The binder covers a patch of strands and adjoining loops on the CBM6 domain of endo-1,4-beta-xylanase A from Thermoclostridium stercorarium. This surface mixes aromatic rings and aliphatic side chains with polar and acidic groups.

Target sequence: SNIQAEDYDSSYGPNLQIFSLPGGGSAIGYIENGYSTTYKNIDFGDGATSVTARVATQNATTIQVRLGSPSGTLLGTIYVGSTGSFDTYRDVSATISNTAGVKDIVLVFSGPVNVDWFVFS

The binder is a nanobody (VHH), with this starting sequence: EVQLVESGGGVVQPGRSLRLSCAASGFTISFYAMHWVRQAPGKGLEWIGNIFANGNTHYNPSLKSLVTISRDDSTNTLYLQMNSLRAEDTAIYYCARSSGGSPPSIDYFDSWGKGTLVTVSS

Structure prediction before any mutation:
């Protein structure tokens, strides 16, 4: 099931905020290079090899998916192209290293991007 | 259609106060960050401040003591209260919108009003 981006257990980034979407639900944004969000106890079950995130941004950027901490093992990198605006959400997918069981996951950002949710499959 | 229309500009004496309005249509202002920006004659754009969707405000430090930004969600209207006006406050004043989550840089503002002129003159 989808992991809501605003449901992080901890974060780094003085300007990172949760905000409401006009169509309902929430997203995280006001993100700058080096910010991160941590999600504890994510159950990958028998294994996952991909991640999909629903994102909005004006400029191309990346989101790293790491184990345990912002400097932890890199599972994969989501390459996010411009979606046309910070209001225009698109689903973007990336391959990750096969990951199974219950893990703590960290998203590490390289620049401005809004994230609604993400999911491993 | 997104539209922003500023009003309330005019000629005022130094030391007086003035409230500018920005009527928004085509969107609900409480879902966006709303900004005030000004441009004095011969100068670049100067960001004054904003009000976030949650109602929190953030101001240019050089102007913080002189201005207050508010909004009325029932009328979809943004306000700029300016106090103790000085000749250097003479400028065209613009309201602008940015998407939730977007950086507070003028480069990311996606809709602008036409502006309203404030002239501070004795």
């Amino acid at each position: 099931s989808n992991i809501q981006a605003e449901d992080y257990d901890s974060s780094y980034g003085p300007n990172l905020q949760i905000f409401s979407l006009p169509g309902g639900g929430s997203a995280i944004g006001y993100i700058e290079n080096g910010y991160s969000t941590t999600y504890k106890n994510i159950d990958f079950g028998d294994g996952a090899t991909s991640v999909t995130a629903r994102v909005a941004t004006q400029n191309a950027t990346t989101i790293q998916v790491r184990l345990g901490s912002p400097s932890g093992t890199l599972l994969g990198t989501i390459y996010v192209g411009s979606t046309g605006s910070f209001d225009t959400y698109r689903d973007v997918s990336a391959t990750i290293s096969n990951t199974a069981g219950v893990k703590d996951i960290v998203l590490v950002f390289s620049g401005p991007v809004n994230v609604d949710w993400f999911v491993f499959s | 259609e997104v539209q922003l229309v500023e009003s309330g500009g005019g000629v005022v004496q130094p030391g007086r106060s003035l409230r500018l309005s920005c009527a928004a249509s085509g969107f609900t202002i409480s879902f966006y960050a709303m900004h005030w920006v000004r441009q004095a004659p011969g100068k670049g754009l100067e960001w004054i401040g904003n009000i976030f969707a949650n109602g929190n405000t953030h101001y240019n430090p050089s102007l913080k003591s002189l201005v207050t930004i508010s909004r009325d969600d029932s009328t979809n209207t943004l306000y700029l209260q300016m106090n103790s006006l000085r000749a250097e406050d003479t400028a065209i004043y613009y309201c602008a919108r940015s998407s939730g989550g977007s950086p507070p840089s003028i480069d990311y503002f996606d809709s602008w009003g036409k502006g309203t002129l404030v002239t501070v003159s004795s």

Residues are numbered sequentially along each chain, not by an antibody scheme. All structures are computed, and the effect of each replacement is inferred from the modelled interface rather than measured. Each mutant is built on and compared with the running best, initially the starting design.

The first mutant combines Ser99 to Tyr, Gly100 to Ile and Pro103 to Leu in the binder's CDR3, and is predicted to be strongly deleterious. In the running best, Ser99 lies against target Phe86 and hydrogen bonds to target Asp87, Gly100 makes a backbone hydrogen bond with target Asn114, and Pro103 rests on target Phe86 and Pro112. The mutant cannot be placed reliably on the target. The larger side chains may crowd this loop, but their effects cannot be separated.

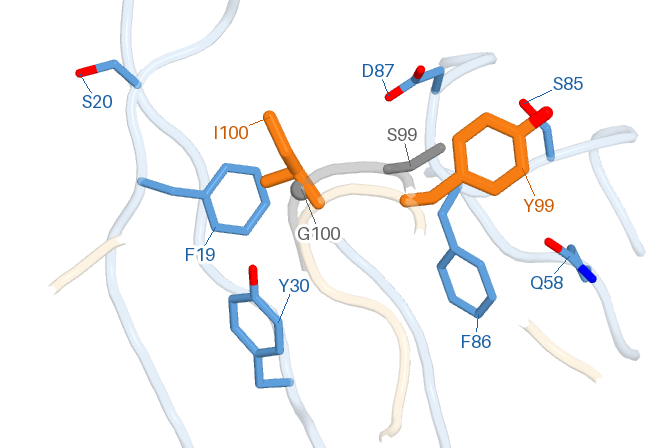
Binder Gly100 to Ile and Ser99 to Tyr, with old side chains gray, new ones orange, and target residues including Tyr30, Phe86 and Asp87 blue. Here and below, any dashes link polar atoms that lie close in one sampled model; the description keeps to bonds found in a majority of the models.

Binder Phe31 to Tyr, in CDR1, is predicted to be neutral. The phenylalanine sits against target Leu21 and Pro22, and tyrosine keeps both contacts while also reaching Ser20. Either ring appears to suit this largely nonpolar spot, and the running best keeps Phe31.

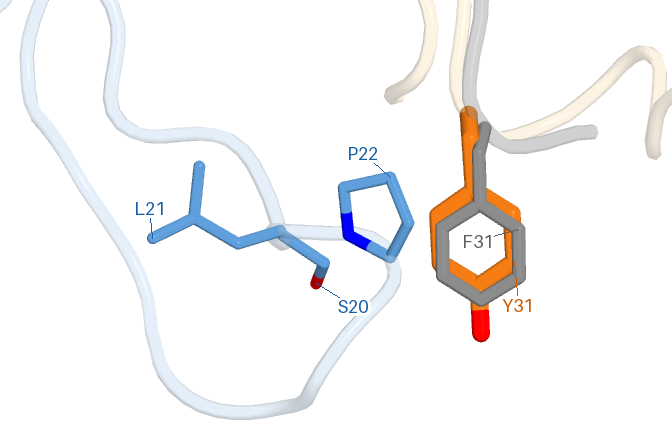
Binder Phe31 to Tyr, beside target Ser20, Leu21 and Pro22.

Together, binder Phe31 to Ser, Ser99 to Leu and Asp107 to Glu are predicted to be deleterious, though with some doubt. Ser31 gives up the packing on target Leu21 and Pro22. Leu99 touches target Phe86 and Asp87 but lacks the serine's hydrogen bond, while CDR3 position 107 only grazes target Gln58 with either acid. These losses may outweigh any relief from binder Asp110 no longer lying near the like charge of target Asp87. The mutant is set aside.

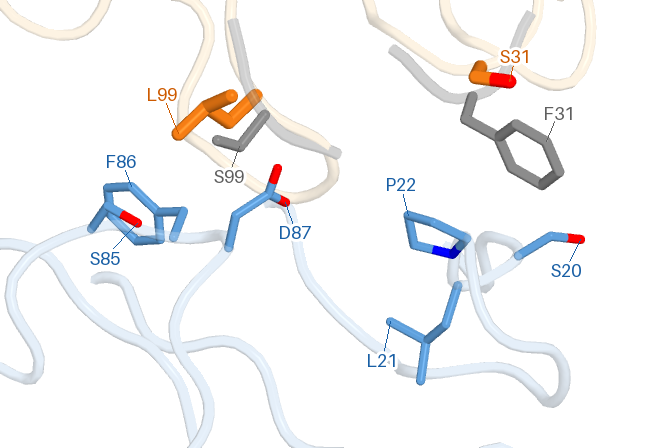
Binder Ser99 to Leu and Phe31 to Ser, with target Leu21, Pro22, Phe86 and Asp87.

In CDR3, binder Gly101 to Tyr is predicted to be strongly deleterious. The glycine hydrogen bonds through its backbone to target Tyr30, including a main-chain pairing, whereas the mutant has no dependable bound arrangement. A large ring plausibly prevents the two backbones from approaching so closely.

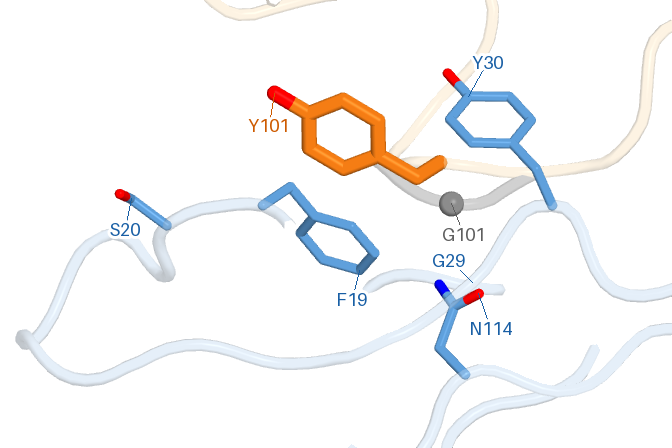
Binder Gly101 to Tyr, with target Phe19, Gly29, Tyr30 and Asn114.

Binder Gly101 to Val is also predicted to be strongly deleterious. The modelled placement becomes uncertain, so the backbone bonds to target Tyr30 can no longer be assigned. Valine is much smaller than tyrosine, which suggests either very little room here or a backbone shape that favors glycine.

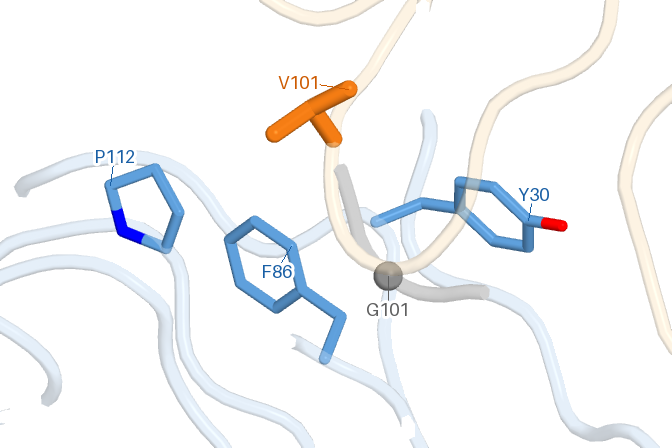
Binder Gly101 to Val, with the old binder laid onto the new pose and target Tyr30, Phe86 and Pro112 drawn.

Further along CDR3, binder Tyr108 to Ser is predicted to be neutral. The tyrosine leans on target Gln58 and Phe86 and hydrogen bonds to Asn59, while serine makes no lasting contact. The contacts do not explain why this loss costs so little. Tyr108 stays in the running best.

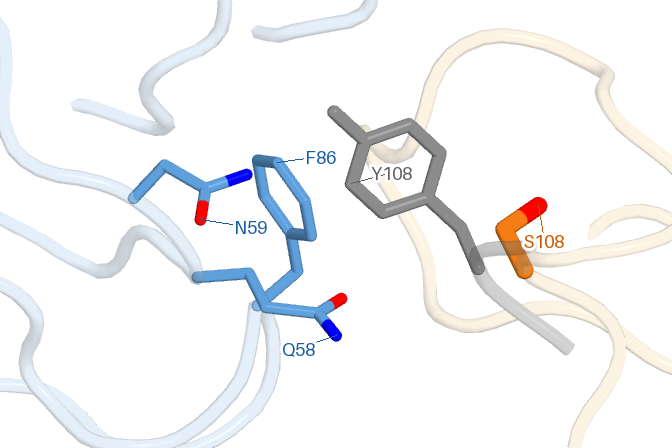
Binder Tyr108 to Ser, beside target Gln58, Asn59 and Phe86.

A mutant carrying binder Phe52 to Tyr in CDR2, with Gly101 to Ile and Ser102 to Phe in CDR3, is predicted to be strongly deleterious. Beforehand, the Phe52 ring and Gly101 backbone engage target Tyr30, and Ser102 meets target Phe86. Afterwards, no trustworthy complex emerges. Given the single replacements at 101, losing glycine could be enough, leaving the other two changes unjudged.

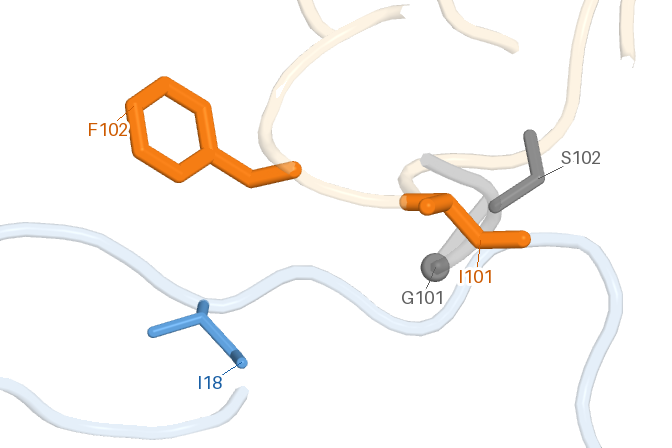
Binder Gly101 to Ile and Ser102 to Phe, with the old binder laid onto the new pose and target Ile18 drawn.

The binder's CDR3 next takes Arg97 to Thr, Ser99 to Tyr and Tyr108 to Gln, a combination predicted to be strongly deleterious. In the running best, Arg97 has no consistent target partner, while Ser99 and Tyr108 both touch target Phe86 and make hydrogen bonds nearby. The mutant's position is too uncertain to read contacts. It shares Tyr99 with the first mutant, so bulk there is a suspect, although that replacement is not isolated.

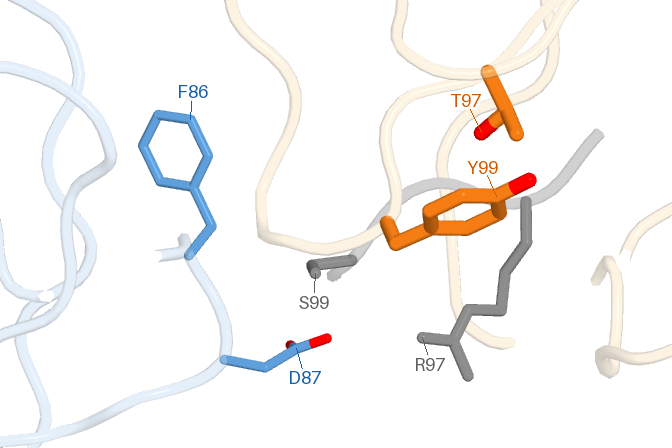
Binder Ser99 to Tyr and Arg97 to Thr, with target Phe86 and Asp87.

Binder Gly101 to Met is predicted to be strongly deleterious. The backbone pairing with target Tyr30 again gives way to an ill-defined complex. Since flexible methionine fares like the aromatic and branched residues, the position probably suits having no side chain at all.

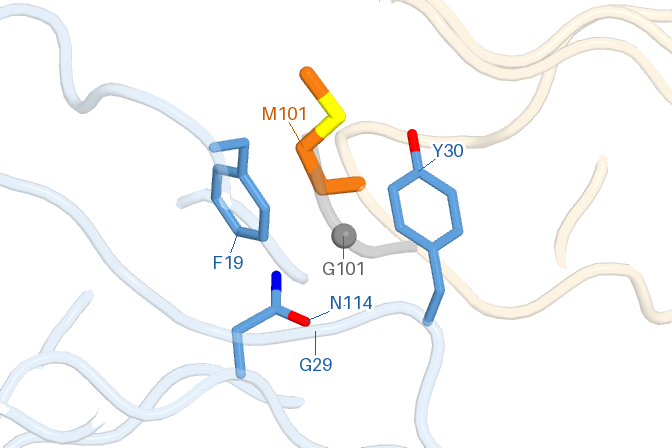
Binder Gly101 to Met, with target Phe19, Gly29, Tyr30 and Asn114.

Back in CDR1, binder Phe31 to Trp is predicted to be neutral. Tryptophan retains the contact with target Pro22 but not that with Leu21. The larger ring seems to be tolerated without offering an advantage, so the starting design remains the running best.

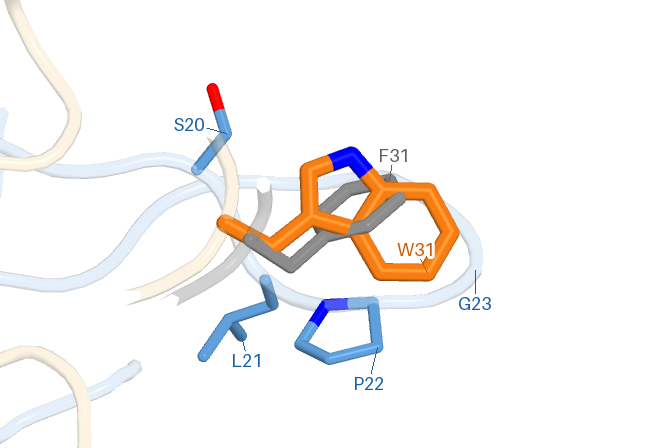
Binder Phe31 to Trp, beside target Ser20, Leu21, Pro22 and Gly23.

In CDR2, binder Ala53 to Pro is predicted to be strongly beneficial. Alanine has no persistent contact, whereas proline nestles against target Phe19 and Tyr30. Binder Ala33 gains packing and a backbone hydrogen bond with target Tyr30, and binder Phe52 reaches target Asn15, although binder Ser99 loses its hydrogen bond to target Asp87. Proline pairs well with aromatic faces and restricts the backbone, so it may both fill a gap and steady the loop. This mutant becomes the running best.

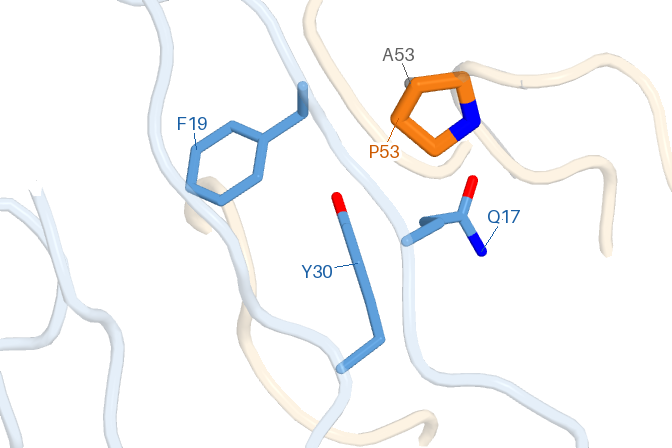
Binder Ala53 to Pro, with the old binder laid onto the new pose and target Gln17, Phe19 and Tyr30 drawn.

On this background, binder Ser99 to Pro is predicted to be neutral. The serine now only brushes target Tyr30, Phe86 and Asp87, and proline settles against Phe86. That gain may be offset elsewhere: binder Ala33 and Gly100 lose backbone hydrogen bonds with target Tyr30 and Asp87 respectively, and binder Phe52 leaves target Asn15. Ser99 is retained.

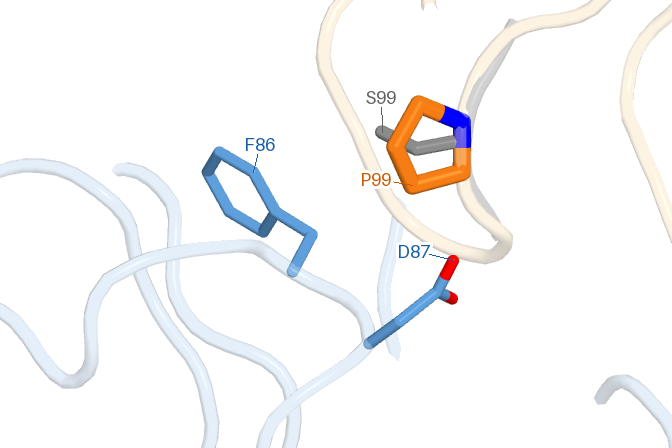
Binder Ser99 to Pro, beside target Phe86 and Asp87.

Binder Phe31 to Ser, now as a single replacement, is predicted to be slightly beneficial. The ring's packing on target Ser20, Leu21 and Pro22 gives way to faint contact with Phe19, Ser20 and Tyr30. Elsewhere, binder Pro53 reaches target Gln17, binder Arg97 forms a salt bridge with target Asp87, and binder Ser98 gains a backbone hydrogen bond with target Tyr30. Hydrogen bonds from binder Asn54 to target Gln17, and from binder Gly100 to target Asp87 and Asn114, disappear. The small net gain may reflect a resettled interface more than serine's own contacts. Ser31 is carried forward with Pro53.

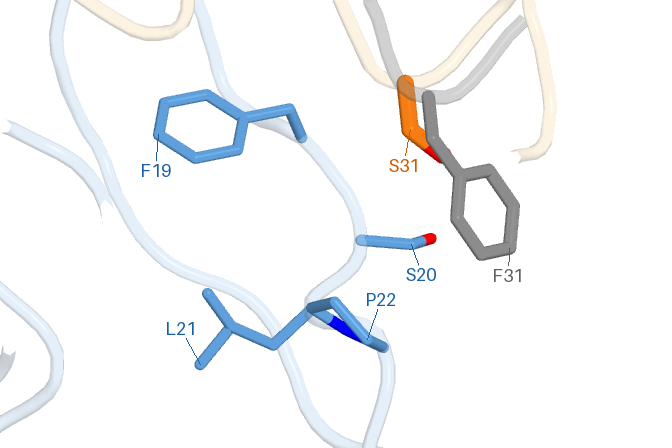
Binder Phe31 to Ser, beside target Phe19, Ser20, Leu21 and Pro22.

Combining binder Ser31 to Tyr, Ser102 to Pro and Ser105 to Asp is predicted to be beneficial. Tyr31 replaces the serine's glancing contacts with packing on target Ser20, Leu21 and Pro22. In CDR3, position 102 rests against target Glu32 before and after, and position 105 has no stable contact in either form. Restored aromatic packing and a stiffer loop are both plausible contributors, but neither is isolated. All three replacements enter the running best.

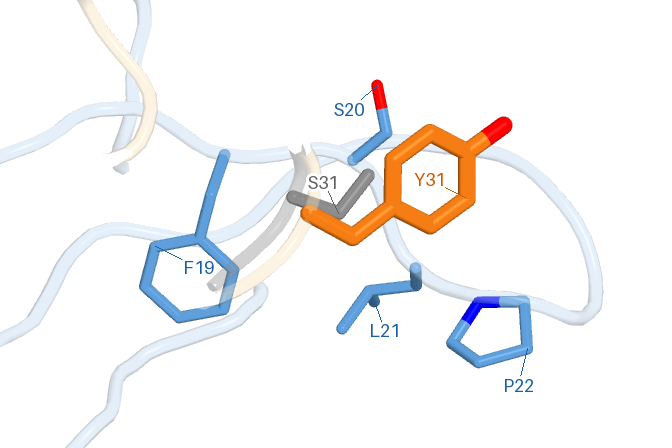
Binder Ser31 to Tyr, beside target Phe19, Ser20, Leu21 and Pro22.

Binder Tyr31 to Phe, Ser98 to Met and Pro102 to Asn are together predicted to be strongly deleterious. Phe31 holds target Ser20 and Leu21 but loses Pro22. Met98 keeps the backbone hydrogen bond with target Tyr30 and adds packing there, and Asn102 still meets target Glu32. Binder Asn54 gains a hydrogen bond to target Gln17, while binder His58 and Asp107 lose theirs to target Asn15 and Gln58 respectively. These modest shifts do not readily explain so large a decline, and no single replacement can be blamed. None is kept.

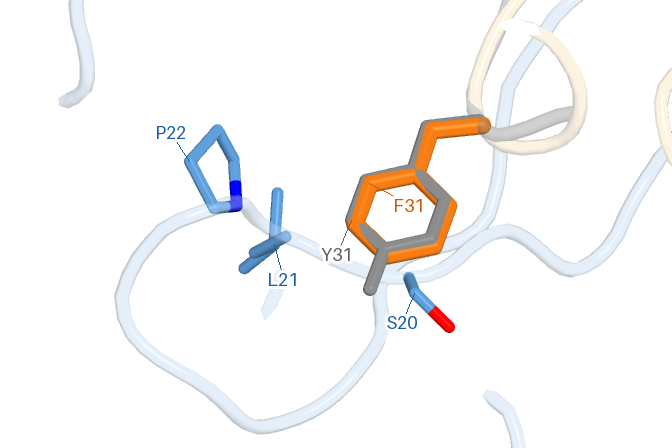
Binder Tyr31 to Phe, beside target Ser20, Leu21 and Pro22.

The best design overall differs from the start by Phe31 to Tyr, Ala53 to Pro, Ser102 to Pro and Ser105 to Asp. Together these are predicted to be strongly beneficial, and the interface is modelled with confidence.

Final sequence: EVQLVESGGGVVQPGRSLRLSCAASGFTISYYAMHWVRQAPGKGLEWIGNIFPNGNTHYNPSLKSLVTISRDDSTNTLYLQMNSLRAEDTAIYYCARSSGGPPPDIDYFDSWGKGTLVTVSS

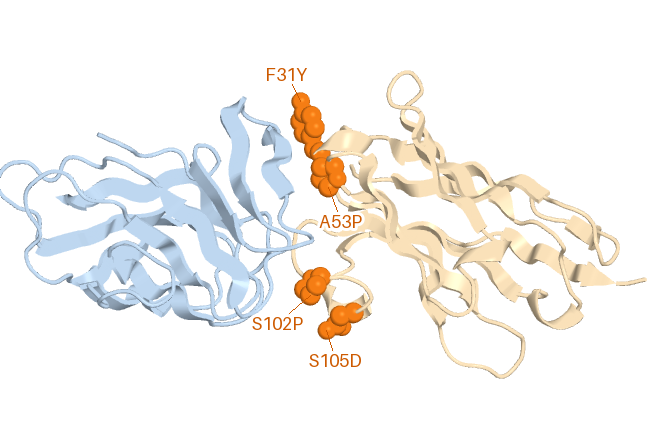
The whole final complex, with the target pale blue, the binder pale orange, and side chains that differ from the start as orange spheres.

The predictions favor a binder that gathers around target Tyr30, with packing from binder Ala33, Phe52 and Pro53 and backbone hydrogen bonds involving Ala33 and Ser98. The clearest single gain is proline at binder position 53, a compact ring against target Phe19 and Tyr30. At binder position 31, tyrosine covers target Ser20, Leu21 and Pro22, though this site tolerates several side chains, and tyrosine's benefit appears only alongside binder Pro102 and Asp105.

In CDR3, the favored design keeps a small polar residue at 99 beside target Phe86 and Asp87, a positive Arg97 opposite that aspartate, and Pro102 against target Glu32. Binder Tyr108 also touches target Phe86, but its ring appears dispensable in the starting design. Above all, the predictions favor keeping glycine at binder position 101, where every replacement tried on the starting design is strongly deleterious. More tentatively, since the evidence comes from combined replacements, they argue against adding bulk at binder positions 98 to 100, 102 and 103.